Engineer: What is the target?

Analyst: An ArsR family transcriptional regulator from Rhizobium, possibly just one domain of it. The site spans two helical stretches and a neighbouring glycine-rich loop.

Engineer: The target sequence is: MPDQATVDRFRVHDAAHYLRNMSHQTRLRIVCVLAGGERSVGELQDALDMPQAAVSQQLAKLRSGGIVTERRTGRQVYYRVIHSETIDLLQMLSGMFPAGDRGRS

The starting binder, a nanobody, is: QVQLQESGGGLVQAGGSLRLSCAASGSISSLLGGGWYRQAPGKLRELVAAIYHSGLTKYADSVKGRFTISRDNAKNTVYLQMNSLKAEDTAVYYCNANIRIRFGFENYWGQGTQVTVSS

Computed backbone of the complex, before any changes:
């Protein structure tokens, strides 16, 4: 099986850190919202029905983990997912854990 | 509300071709990616092909070289071109789409379309 060789051929420590910073329900929801494009903190608050401080705290963890980055445009701060492959990962997870649990396993 | 409409299934002879379409409609911002899964009687649903947001594609080993997944983001549609069809390709094919909506990233399934390959 090639899986073990594949694991040995990339930076496992960095990948583990990345995954650790994503492994939280709220942070996954934030990344899901950002999957379709940049959002301001206000837009994330609305999408998640969460107070600004809570959203900002989770964004700081995602930024520290190298998952999201920010861009300033005048008075607005927008967040985006750094790697398009993160969105691919979410898509794979959605196939593994489909909504509505009438899934065909 | 988002709805997926599958089309293009049916009866075809072995060696023939079919093109499946899966069009997303409703309250959507964009199609992020999608895939096709299939389930034959008595078997588990399996991934046939996926196309991801980045453009990466993935295929089941059994269909590589015969099937091609593609998308048209302007039409919010995912396609599966199925060539050189075999009897073992007979199954109900389900579209799966990942869609950005107002409050996030949502995964939706179609109702399924029958593909029957006669020998």
């Amino acid at each position: 099986m090639p899986d073990q060789a594949t694991v040995d051929r990339f930076r496992v420590h960095d990948a583990a850190h990345y995954l650790r910073n994503m492994s939280h329900q709220t942070r996954l929801r934030i990344v899901c919202v950002l999957a379709g494009g940049e959002r301001s903190v206000g837009e994330l608050q609305d999408a998640l029905d969460m107070p600004q401080a809570a959203v900002s705290q989770q964004l700081a963890k995602l930024r520290s983990g190298g998952i999201v980055t920010e861009r300033r445009t005048g008075r607005q701060v927008y967040y985006r997912v750094i790697h398009s492959e993160t969105i691919d990962l979410l898509q794979m997870l959605s196939g593994m854990f489909p909504a509505g649990d009438r899934g065909r396993s | 509300q988002v709805q997926l409409q599958e089309s293009g299934g049916g009866l075809v002879q072995a060696g023939g071709s079919l093109r499946l379409s899966c069009a997303a409609s409703g309250s959507i911002s964009s199609l992020l990616g999608g895939g096709w899964y299939r389930q034959a009687p008595g078997k588990l649903r399996e991934l046939v092909a996926a196309i991801y947001h980045s453009g990466l594609t993935k295929y089941a080993d059994s269909v590589k070289g015969r099937f091609t997944i593609s998308r048209d983001n302007a039409k919010n549609t995912v396609y599966l071109q199925m060539n050189s069809l075999k009897a073992e390709d007979t199954a109900v094919y389900y579209c799966n789409a990942n869609i950005r909506i107002r409050f996030g990233f949502e995964n939706y399934w179609g109702q399924g379309t029958q593909v029957t390959v006669s020998s």

How do they meet?

Analyst: Every structure and binding effect here is computed, not measured. Numbering is sequential along each chain, with no antibody scheme. The binder's CDR2 lies against the target helix carrying Asp88 and Gln91, while CDR3 reaches the target's Cys32, Leu90 and the loop around Gly36. Each step makes substitutions in the baseline, the best binder so far.

Engineer: Is Arg102 to Pro with Phe105 to Tyr, both in CDR3, affinity-enhancing, affinity-reducing or neutral?

Analyst: Neutral, as predicted, so the baseline stays. Arg102 has no steady contact, and proline only grazes the target's Arg39. Tyr105 keeps phenylalanine's packing on the target's Cys32, trading Leu90 and Gln91 for Ala35.

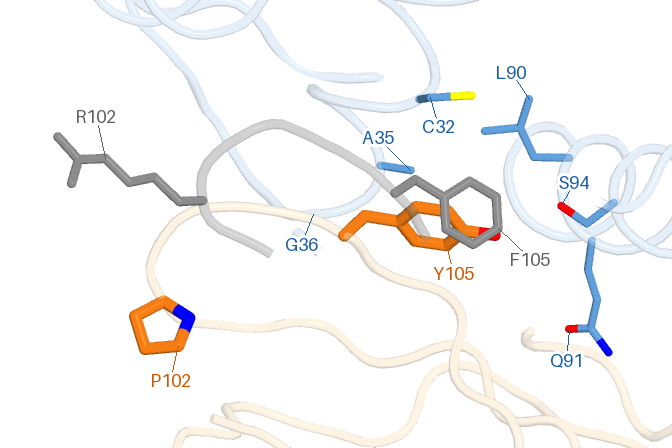
Phe105 to Tyr and Arg102 to Pro, with old side chains gray, new ones orange, and target residues including Cys32 and Leu90 blue. Only one of the repeated predictions is pictured each time, with dashes for its possible hydrogen bonds; the discussion ignores those that don't recur across predictions.

Engineer: How would you classify the effect of Tyr52 to Gly, in CDR2?

Analyst: Detrimental to predicted affinity. The tyrosine rests on the target's Asp88, Gln91 and Met92. Glycine removes that broad surface, which probably explains why no reliable binding arrangement emerges.

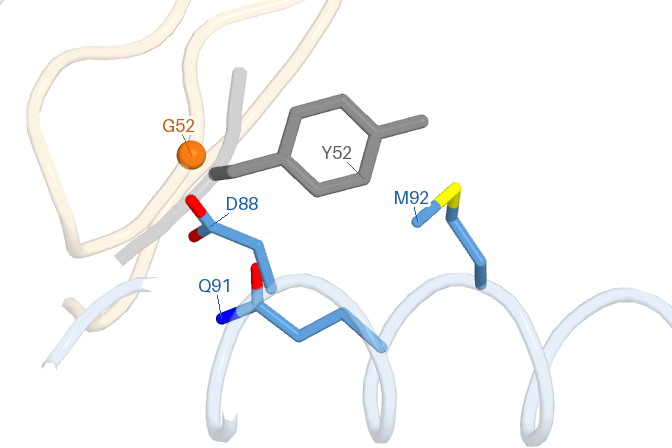
Tyr52 to Gly beside the target's Asp88, Gln91 and Met92.

Engineer: What would you expect Tyr52 to Gly plus Arg100 to Glu to do to binding?

Analyst: Probably weaken it; the binder's placement is again uncertain. Arg100, in CDR3, packs on the target's Gly36 and hydrogen-bonds to its backbone, despite the positive Arg39 nearby. Glutamate might suit that charge, but it does not rescue the missing ring.

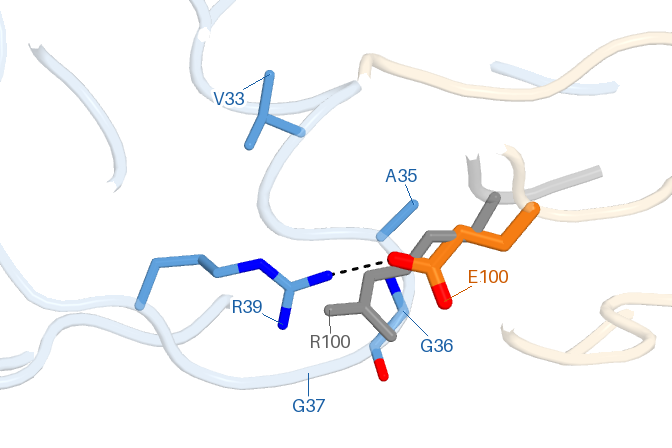
Arg100 to Glu near the target's Gly36 and Arg39.

Engineer: Is Tyr52 to His with Phe103 to Asn worth ordering? Does it bind better or worse?

Analyst: Worse, by prediction, with no dependable pose. Histidine offers the helix a smaller, more polar ring, and asparagine replaces a CDR3 ring that packs on the target's Asp46 and Ala47. Either could be responsible.

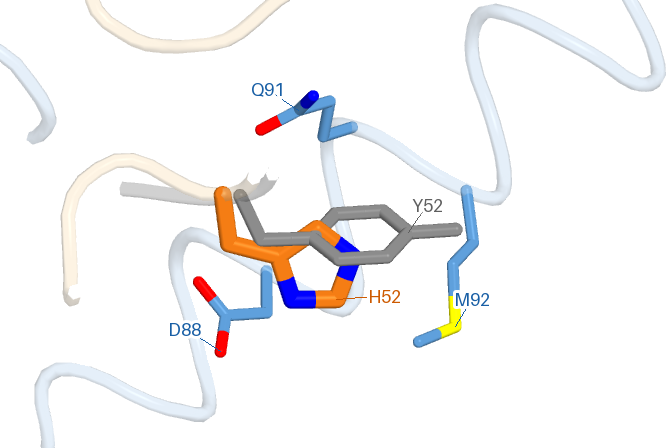
Tyr52 to His, laid onto the baseline pose, beside the target's Asp88, Gln91 and Met92.

Engineer: What consequence do Leu32 to Gln and His53 to Ser have?

Analyst: Predicted binding becomes weaker, and the complex is ill-defined. Leu32, in CDR1, packs on the target's Ala35. His53, in CDR2, leans on the target's Ile87 while its backbone bonds to Asp88 and Gln91. Both replacements plausibly cover those nonpolar side chains less well.

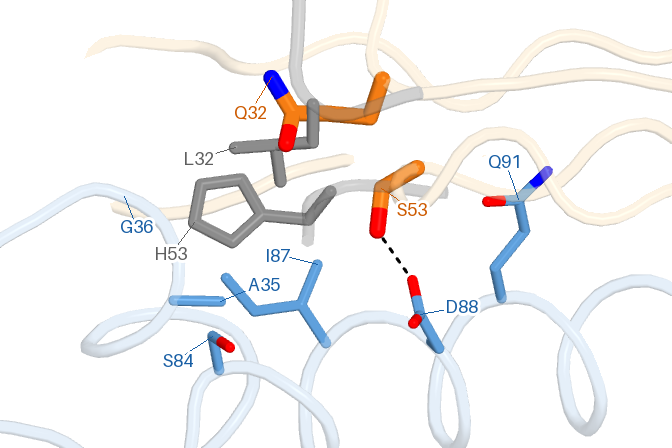
His53 to Ser and Leu32 to Gln near the target's Ala35, Ile87 and Asp88.

Engineer: How does the Phe105 to Gln variant classify?

Analyst: Neutral in the prediction, so it is not kept. The pose shifts. Glutamine gives up packing on the target's Cys32 and Gln91 but touches Ala35, Ile87 and Leu90, bonding to Ile87's backbone. Its own backbone pairs with Cys32's. These contacts may offset the lost ring.

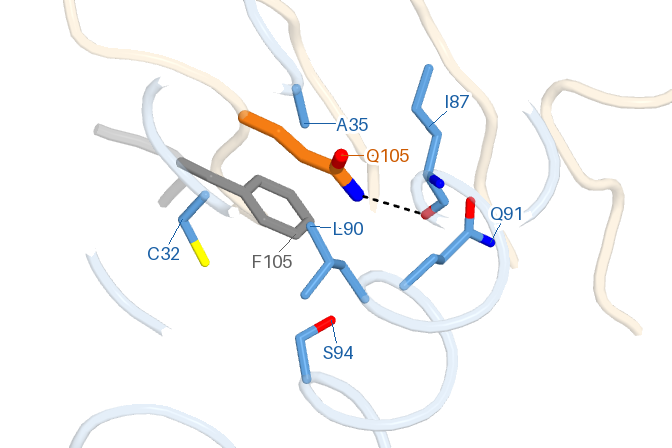
Phe105 to Gln among the target's Cys32, Ala35, Ile87 and Leu90.

Engineer: Is Tyr52 to Arg enhancing, neutral or detrimental?

Analyst: Detrimental, as modelled, with no convincing pose. Arginine could in principle pair with the target's Asp88, but a flexible, charged chain seems a poor replacement for a ring that also covers Met92.

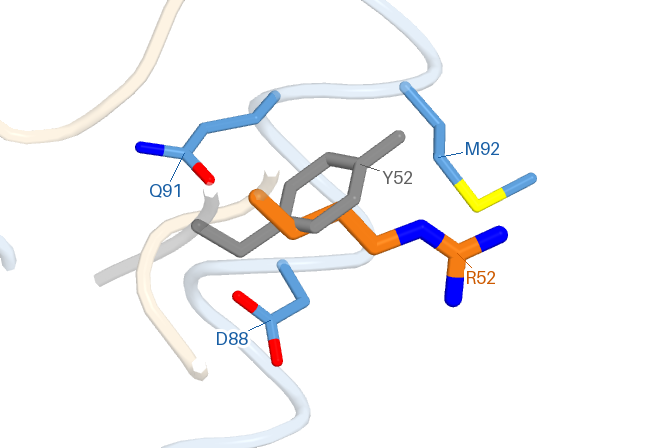
Tyr52 to Arg beside the target's Asp88, Gln91 and Met92.

Engineer: What would you expect from His53 to Ser with Asn107 to His?

Analyst: Probably weaker binding, without a settled placement. Asn107, in CDR3, only brushes the target's Ser94. Losing His53's packing on the target's Ile87 is a suspect, since both Ser53 variants fare worse, though neither isolates it.

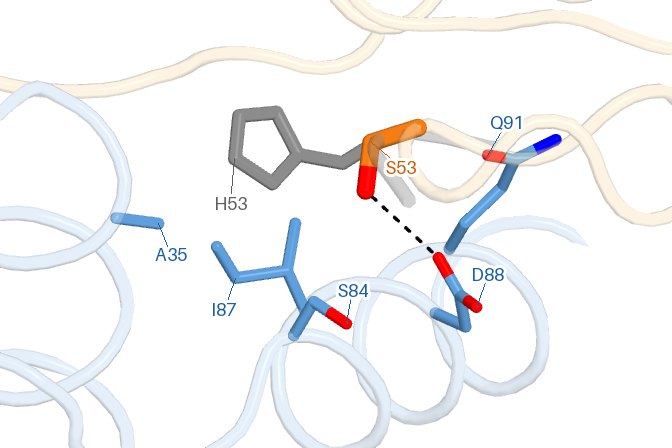
His53 to Ser near the target's Ser84, Ile87 and Asp88.

Engineer: Does Ser54 to Asp with Arg100 to His bind better or worse than the baseline?

Analyst: Worse; predicted binding drops and the pose is unresolved. Ser54, in CDR2, bonds to the target's Asp88 through both side chain and backbone, so aspartate would bring like charges together. Histidine may also fall short of the target's Gly36 backbone.

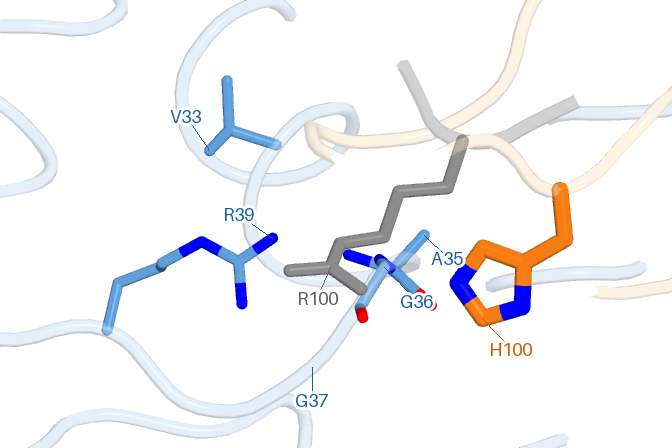
Arg100 to His near the target's Gly36 and Arg39.

Engineer: What follows from Tyr52 to Phe with Leu56 to Asn?

Analyst: Predicted binding is essentially unchanged, and the baseline stays. In a shifted pose, phenylalanine still covers the target's Asp88 and Met92, though not Gln91, suggesting the ring matters more than the hydroxyl. Position 56, at CDR2's edge, skims the target's Asp88 either way, and asparagine also skims Glu85.

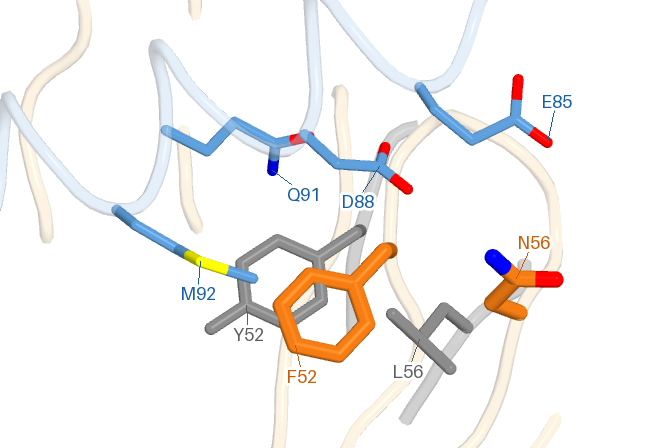
Tyr52 to Phe and Leu56 to Asn near the target's Glu85, Asp88 and Met92.

Engineer: How would you classify Phe105 to Trp with Glu106 to His?

Analyst: Affinity-enhancing by prediction, and both enter the baseline. Trp105 keeps the target's Cys32 and Leu90, exchanges Gln91 for Ala35 and Ser94, and pairs its backbone with Cys32's. The binder's Gly34 and Asn98 gain bonds to the target's Gln91, and framework Trp109 meets the target's Pro98. Those gains and the backbone pairing also appear with the neutral Gln105, so the larger ring's packing is a likelier explanation. Position 106 has no steady contact either way, but its contribution cannot be excluded.

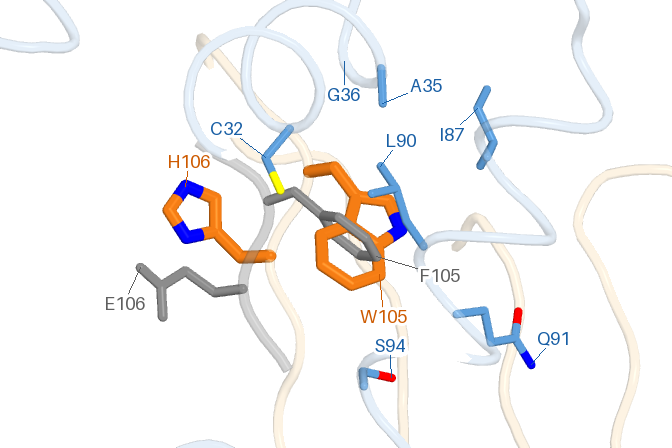
Phe105 to Trp and Glu106 to His, with the target's Cys32, Ala35, Leu90 and Ser94.

Engineer: What is the effect of Ser54 to Ala with Arg100 to Glu?

Analyst: Detrimental in the model, leaving no trustworthy pose. Alanine lacks the hydroxyl that bonds to the target's Asp88, and glutamate cannot donate arginine's hydrogen bond to the target's Gly36 backbone. Their shares of the loss cannot be separated.

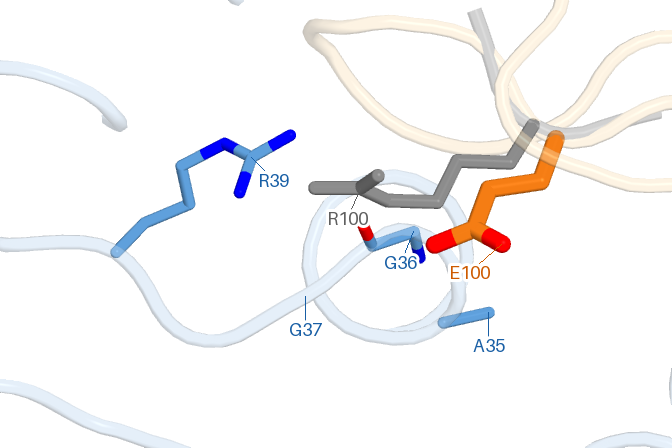
Arg100 to Glu beside the target's Gly36, Gly37 and Arg39.

Engineer: What would you expect Ile51 to Thr with Arg102 to Tyr to do?

Analyst: Probably strengthen binding, and both carry forward. Position 51, in CDR2, keeps its backbone bond to the target's Gln91. Position 102 keeps one to the target's Arg39, already present in this baseline. Trp105 adds packing on the target's Gln91. Removing a positive charge near Arg39 might help, but the contacts explain little.

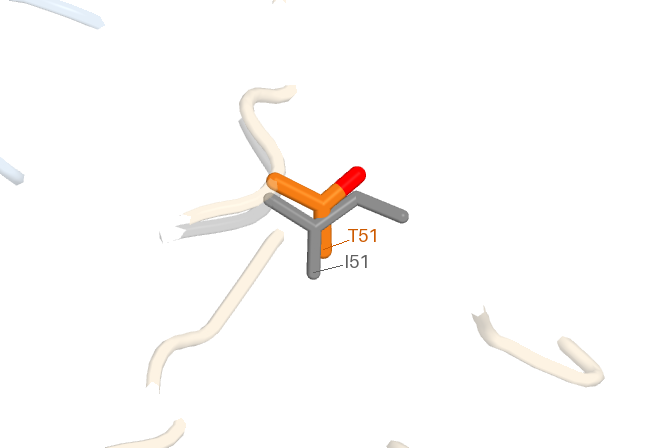
Ile51 to Thr, with no target residue close enough to be drawn.

Engineer: Is Thr51 to Ser with Phe103 to Asp a better or worse binder?

Analyst: Better; predicted binding improves, making this the baseline. Ser51 loses the backbone bond and only grazes the target's Gln91. Phe103 by now just brushes the target's Val33 and Arg39; aspartate does likewise, also brushing Ala47. Arg100 gains a bond to the target's Ala35 backbone and packing on Gly37. The negative charge may ease Arg100's closeness to Arg39, though neither substitution is isolated.

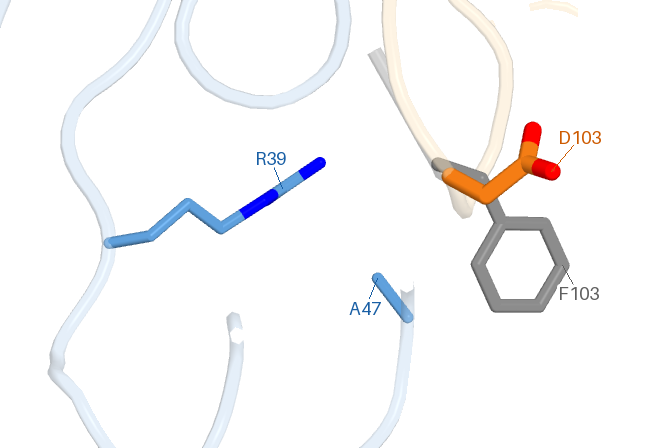
Phe103 to Asp near the target's Arg39 and Ala47.

Engineer: What consequence do Leu32 to Gly and Leu56 to Ser have?

Analyst: Predicted binding becomes far weaker, with no credible pose. Leu56 hardly reaches the target's Asp88 and tolerated asparagine earlier. That points tentatively to Leu32, since glycine removes its packing on the target's Ala35 and may loosen CDR1.

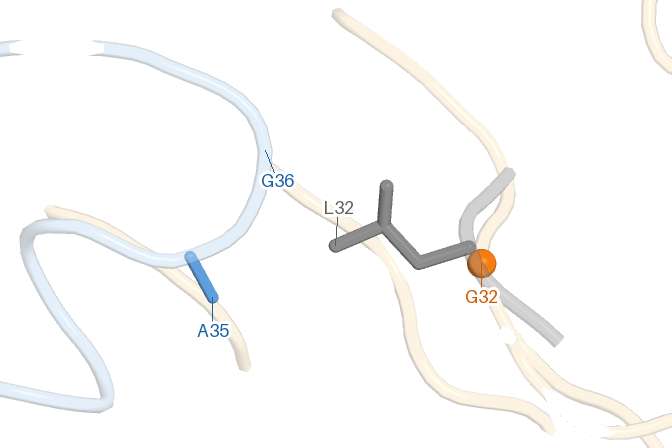
Leu32 to Gly, laid onto the baseline pose, beside the target's Ala35 and Gly36.

Engineer: How does the Asn107 to Ser variant classify?

Analyst: Affinity-enhancing, as computed, so it is kept. In this baseline, asparagine both packs on and bonds to the target's Ser94. Serine retains only the bond. A smaller side chain may fit more comfortably, but the contacts do not establish why.

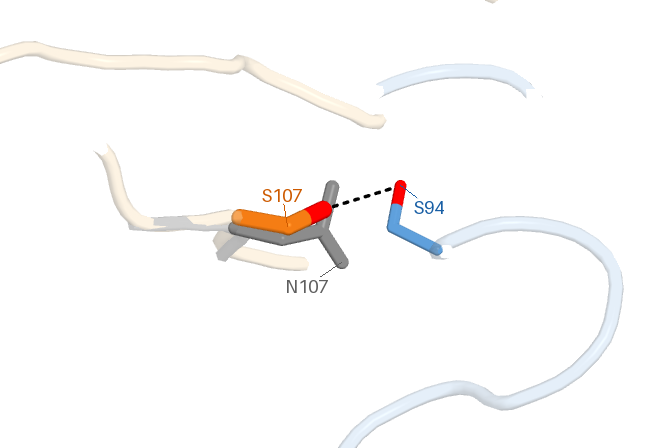
Asn107 to Ser beside the target's Ser94.

Engineer: And the effect of Leu32 to Tyr?

Analyst: Neutral for predicted affinity, so leucine stays. Leucine here packs on the target's Ala35 and Gly36. Tyrosine bonds to Ala35's backbone and packs on Gly36 and Ile87. Meanwhile the binder's His53 and Ser54 lose contact with the target's Ser84, so gains and losses may cancel.

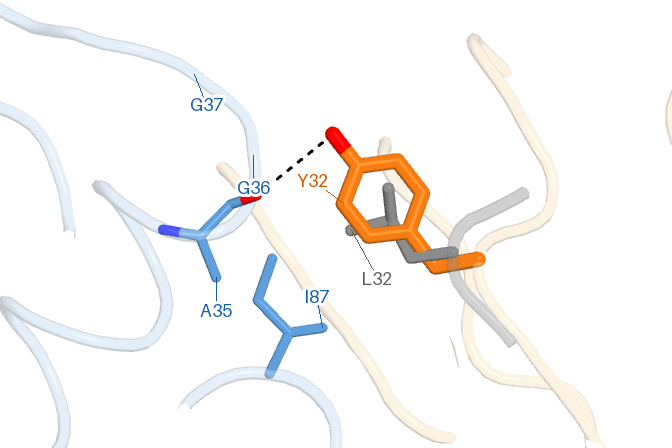
Leu32 to Tyr near the target's Ala35, Gly36 and Ile87.

Engineer: Which design comes out best overall?

Analyst: The one carrying Ser51, Tyr102, Asp103, Trp105, His106 and Ser107. It is predicted to bind far better than the start, with a confidently modelled interface. Its sequence is: QVQLQESGGGLVQAGGSLRLSCAASGSISSLLGGGWYRQAPGKLRELVAASYHSGLTKYADSVKGRFTISRDNAKNTVYLQMNSLKAEDTAVYYCNANIRIYDGWHSYWGQGTQVTVSS

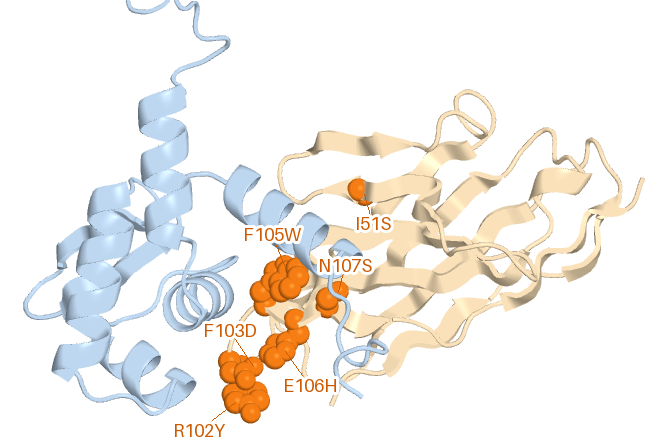
The whole final complex, with the target pale blue, the binder pale orange and side chains that differ from the start as orange spheres.

Engineer: So what does this target want from a binder?

Analyst: Against the target's Asp88 to Met92 helix, the predictions favor tyrosine or phenylalanine at binder position 52, backed by His53 and the Ser54 hydroxyl. Over the target's Cys32, Ala35 and Leu90, they favor tryptophan at 105, seen only alongside His106. Along the target's loop, they favor leucine or tyrosine at 32 and Arg100's hydrogen-bond donors, with Tyr102 and Asp103 near Arg39. A small hydroxyl at 107 suits the target's Ser94.

They argue against glycine or arginine at 52. On evidence from paired substitutions only, they also disfavor histidine there, glycine or glutamine at 32, and replacing His53, Ser54 or Arg100.